User: The target is a FeoA-like domain protein associated with ferrous iron transport in Campylobacterota: MKITETKIGENYTVVKLHTQGSLRQRFISFGILKGVTIRYMGRTSLKGTYEIRVGKMSIALREQEANKIEVKKYEND

The starting nanobody is: EVQLVESGGGLVQPGGSLRLSCAASGFTISTDDMAWFRQAPGKEREFVAESDPDGNTDYGASVVGRFTMSRDDSKNTVYLQMNSLRAEDTAVYYCAALIDAGDVIYRMYWGQGTLVTVSS

Where does it sit?

Model: Its CDR3 runs along target strand residues S58 to A60 and reaches a helix bearing L23, R26, F27 and F30. Its framework and other CDRs help cover the target's T44 to K47 loop. Numbering is sequential along each chain, with no antibody scheme. All structures and effects on binding here are computed, not measured.

User: What do D33→L, G102→R and Y106→K do in the first trial?

Model: Computed binding goes down sharply. Originally, binder D33 forms a salt bridge with target K47, G102 grazes target R26, and Y106 lies against target K47, T49 and A60. The variant has no reliable placement. New positive charges near K47 and R26 may be repelled, but the edits are not separated.

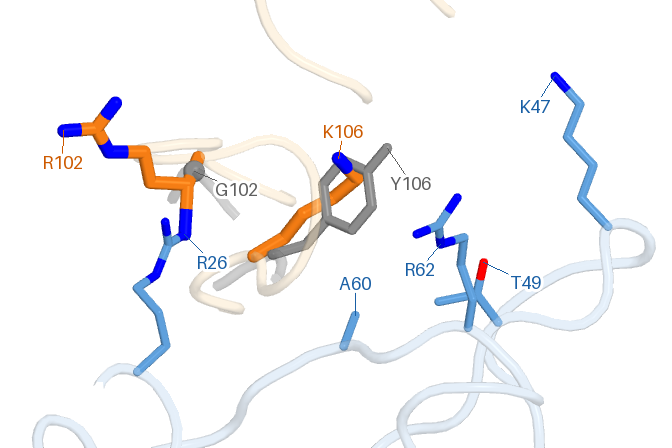
Y106→K and G102→R appear near target R26, K47 and A60, with old side chains gray, new ones orange and target residues blue. In every panel, a dashed line is a polar contact in that particular model; only those that persist from model to model count as bonds in the text.

User: And M108→Y alone?

Model: It is predicted to be strongly deleterious. Binder M108 touches target T44 and S58, pairing its backbone with that of S58. With tyrosine, no convincing complex emerges, suggesting that the ring is too bulky here.

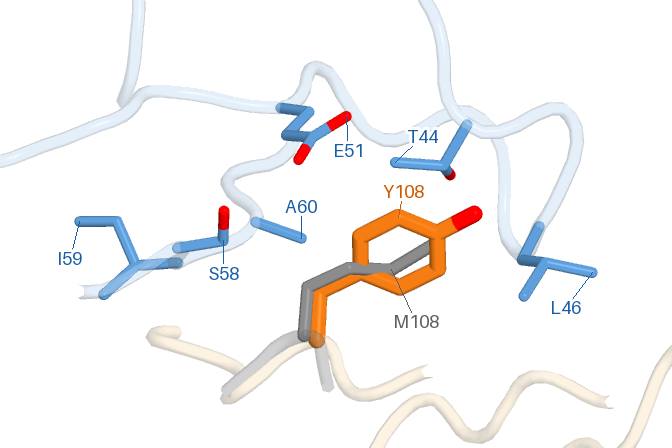
M108→Y is shown among target T44, E51 and S58.

User: What about E50→N with L98→F?

Model: This variant is expected to be a weaker binder. Position 50 touches target L46 either way. F98 keeps target L46 but trades K47 for T44 and A60, while binder A35 loses L46. The ring may disturb how the target loop sits.

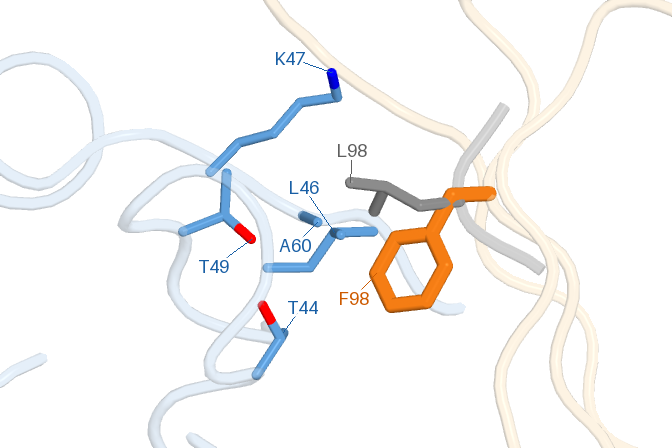
L98→F is shown beside target T44, L46, K47 and A60.

User: How do E50→Y, A101→W and G102→R fare?

Model: Computed binding falls steeply, so the starting design remains the current lead. Y50 still meets target L46, but A101's backbone hydrogen bond to target R26 disappears, and neither W101 nor R102 finds a stable partner. Binder L98 also loses target K47. Either loss could contribute.

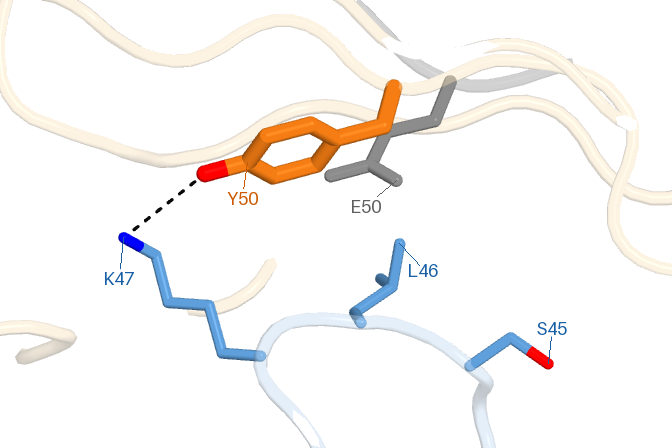
E50→Y appears next to target S45, L46 and K47.

User: What happens with D33→L and M108→L?

Model: The pair is predicted to be beneficial and enters the current lead. L33 gives up the salt bridge but rests against both target L46 and K47, and binder F37 and F47 also gain L46. L108 keeps the backbone bond to target S58 while exchanging T44 for E51. Better burial of the hydrophobic L46 is a plausible reason, though neither edit is isolated.

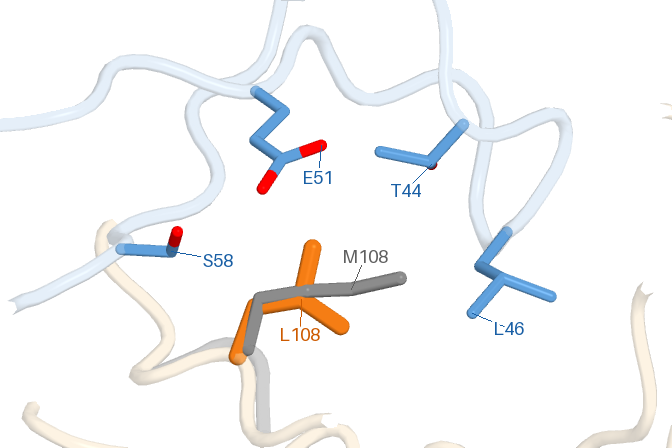
M108→L is drawn with target T44, L46, E51 and S58.

User: From there, what about L98→M, Y106→L and L108→Y?

Model: A much weaker binder is expected. In the current lead, L98 holds target L46 and K47, while Y106 and L108 hydrogen-bond to the target strand. The variant cannot be placed with confidence. Tyrosine at 108 already shows this behavior alone and may suffice.

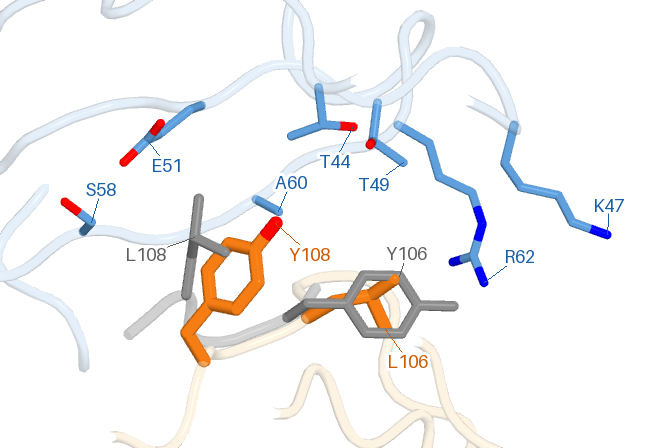
Y106→L and L108→Y are shown near target K47, S58 and A60.

User: And L108→R?

Model: Computed binding drops heavily. Leucine sits against target E51 and S58. Arginine might seem a partner for E51, yet no dependable arrangement results, perhaps because burying its long, charged side chain costs too much.

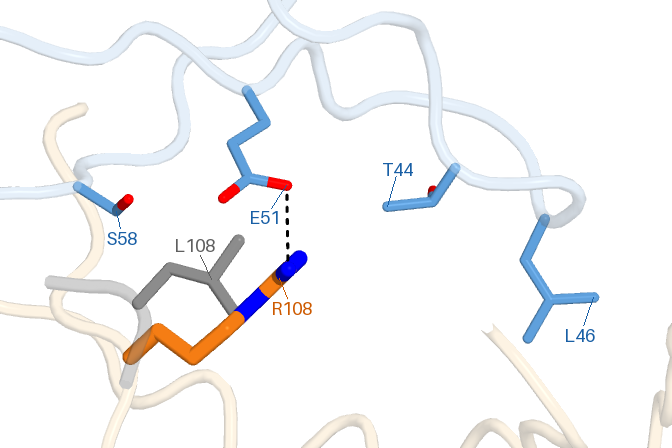
L108→R appears beside target E51 and S58.

User: How about L98→I with L108→F?

Model: Together they are predicted to be highly deleterious. The leucines contact target L46 and K47, and E51 and S58, respectively, whereas the variant's position is uncertain. Both replacements are hydrophobic, so shape probably matters.

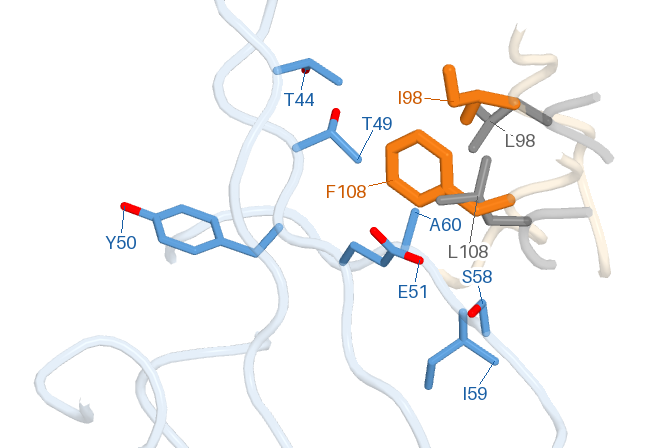
L98→I and L108→F are drawn with target T44, E51, S58 and A60.

User: What comes of G102→N, Y106→F and L108→I?

Model: Computed binding goes down. N102 loses glycine's faint contact with target R26. F106 and I108 retain their predecessors' contacts and backbone bonds, adding target R62 and I59 respectively. These contacts do not readily explain the decline.

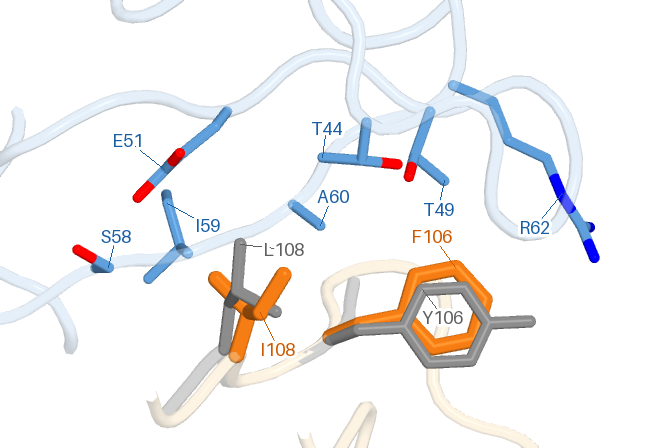
Y106→F and L108→I appear along target S58, I59, A60 and R62.

User: What does I105→F do?

Model: It is expected to give a stronger binder, and F105 joins the current lead. Isoleucine sits among target L23, R26, F27, F30 and L61. Phenylalanine keeps these and reaches I59. Its larger ring probably fills this mostly hydrophobic pocket better, alongside the target's own aromatic rings.

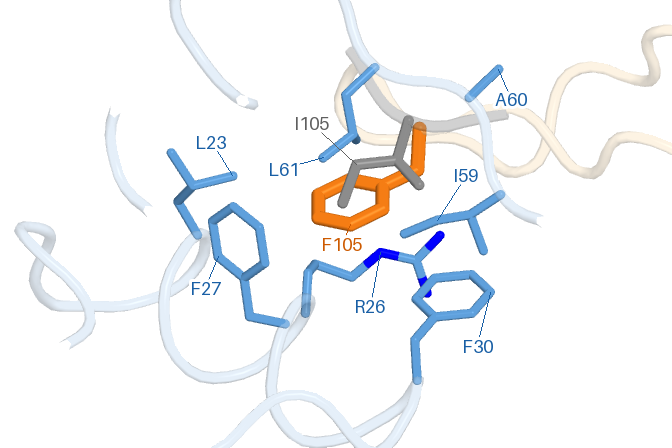
I105→F is shown among target L23, F27, F30, I59 and L61.

User: And L98→F with A101→Q?

Model: The prediction is strongly deleterious. Q101 preserves the backbone bond to target R26 and adds F30. F98, however, leaves target L46 and K47 for T44 and A60, and binder L33, A35 and F37 all lose L46. As before, the ring appears to unseat the loop.

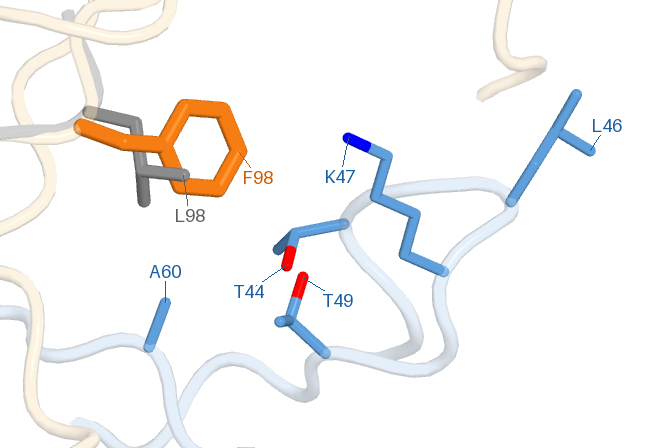
L98→F is drawn near target T44, L46, K47 and A60.

User: What about V104→R and F105→D?

Model: Computed binding plunges. Binder V104 touches target E65 and F105 occupies the hydrophobic pocket, but the variant has no trustworthy fit. Burying aspartate's charge is the likeliest problem, although arginine may contribute.

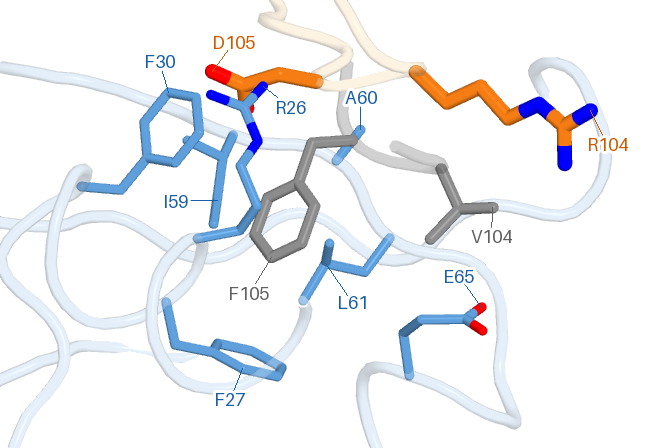
V104→R and F105→D are overlaid on the earlier design's pose near target F27, F30 and E65.

User: How do D32→H, D58→K and D103→E turn out?

Model: Computed binding goes up, and all three pass into the current lead. Binder positions 32 and 58 have no lasting target contact before or after. E103 touches target R26 and forms a salt bridge with it, as D103 does in the preceding lead. Glutamate's extra reach might ease that pairing, but the contacts leave the gain unexplained.

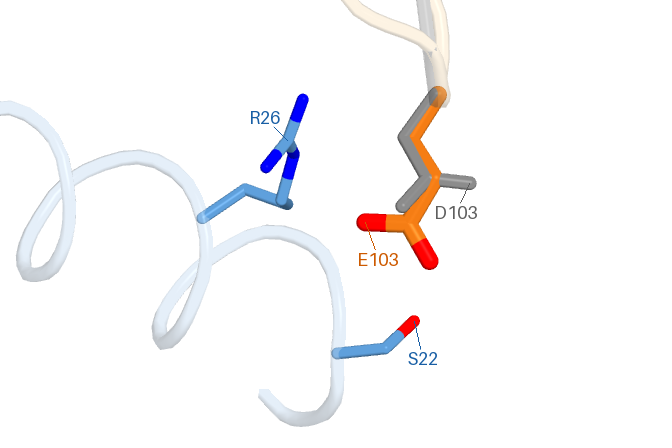
D103→E appears with target S22 and R26.

User: What follows from L98→N and L108→Q?

Model: This is expected to be a far weaker binder. The leucines cover target L46, K47, E51 and S58, and with amides in their place no clear binding mode emerges. Polar groups may be costly to bury without hydrogen-bond partners.

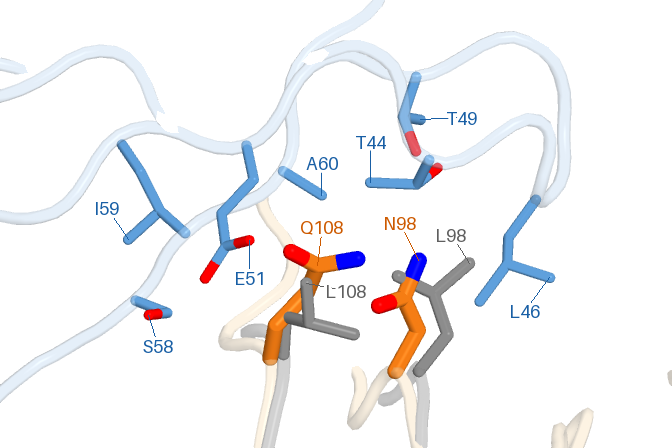
L98→N and L108→Q are superimposed on the earlier design's pose beside target L46, E51 and S58.

User: And F105→I with L108→F?

Model: The combination is predicted to be markedly deleterious. I105 touches the same pocket residues but reverses a favorable edit. F108 adds target T44 and L46, while binder W110 loses its contact and hydrogen bond with target E51, and G102 loses a backbone bond to target R26. The ring at 108 may gain contacts at its neighbors' expense.

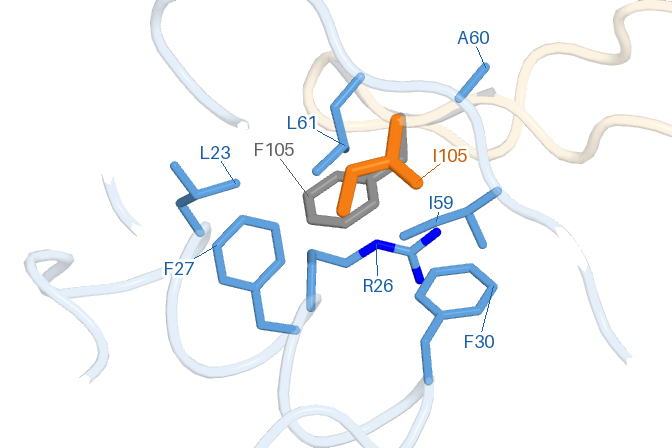
F105→I is drawn among target L23, F27, F30 and L61.

User: What does L98→V do?

Model: Computed binding goes down a long way. Valine keeps target L46 but loses K47, and binder G102's backbone bond to target R26 also goes. This lone edit suggests that leucine's length and shape matter beyond simple hydrophobicity.

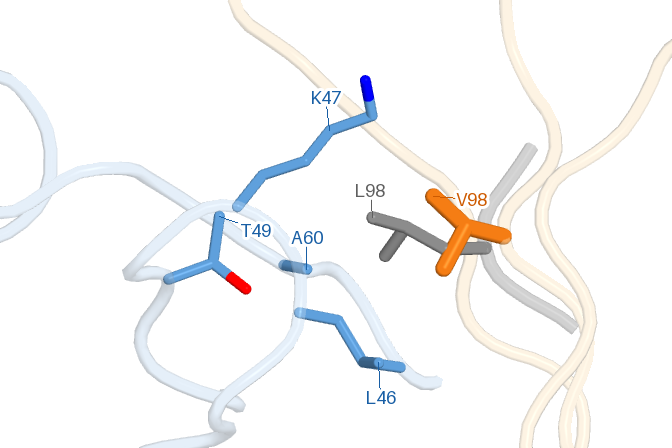
L98→V appears beside target L46 and K47.

User: Which design is best overall?

Model: The current lead, carrying D32→H, D33→L, D58→K, D103→E, I105→F and M108→L, is expected to be a much stronger binder than the start, and its interface is confidently modelled.

Its sequence is: EVQLVESGGGLVQPGGSLRLSCAASGFTISTHLMAWFRQAPGKEREFVAESDPDGNTKYGASVVGRFTMSRDDSKNTVYLQMNSLRAEDTAVYYCAALIDAGEVFYRLYWGQGTLVTVSS

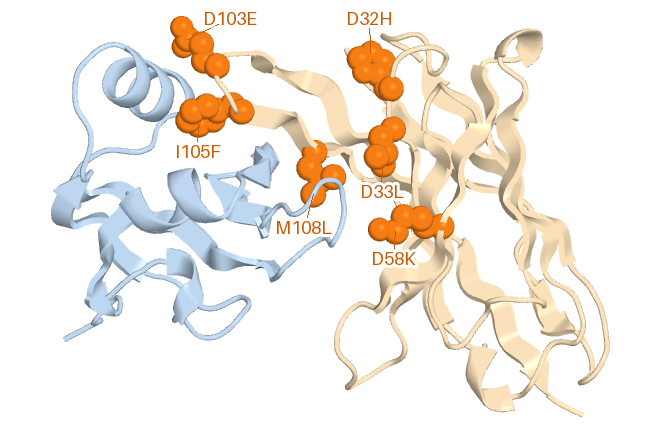
The whole complex shows the target in pale blue and the binder in pale orange, with side chains changed from the start as orange spheres.

User: What does this target want from a binder?

Model: The predictions favor phenylalanine at binder 105, in the pocket lined by target L23, F27, F30 and L61. They favor leucine at 98 against target L46 and K47, with binder L33, A35, F37 and F47 helping to enclose L46. Along the target strand, they favor Y106 and a compact leucine at 108, whose backbones pair with target A60 and S58.

Polar contacts surround this core. An acidic residue at binder 103 and the backbone at 101 and 102 hold target R26, while binder R45 and W110, neither of them varied, engage target E51.

The predictions argue most directly against tyrosine or arginine at 108 and valine at 98. Combined edits also caution against other replacements at 98, phenylalanine or glutamine at 108, a charge at 105, and removing the ring at 106.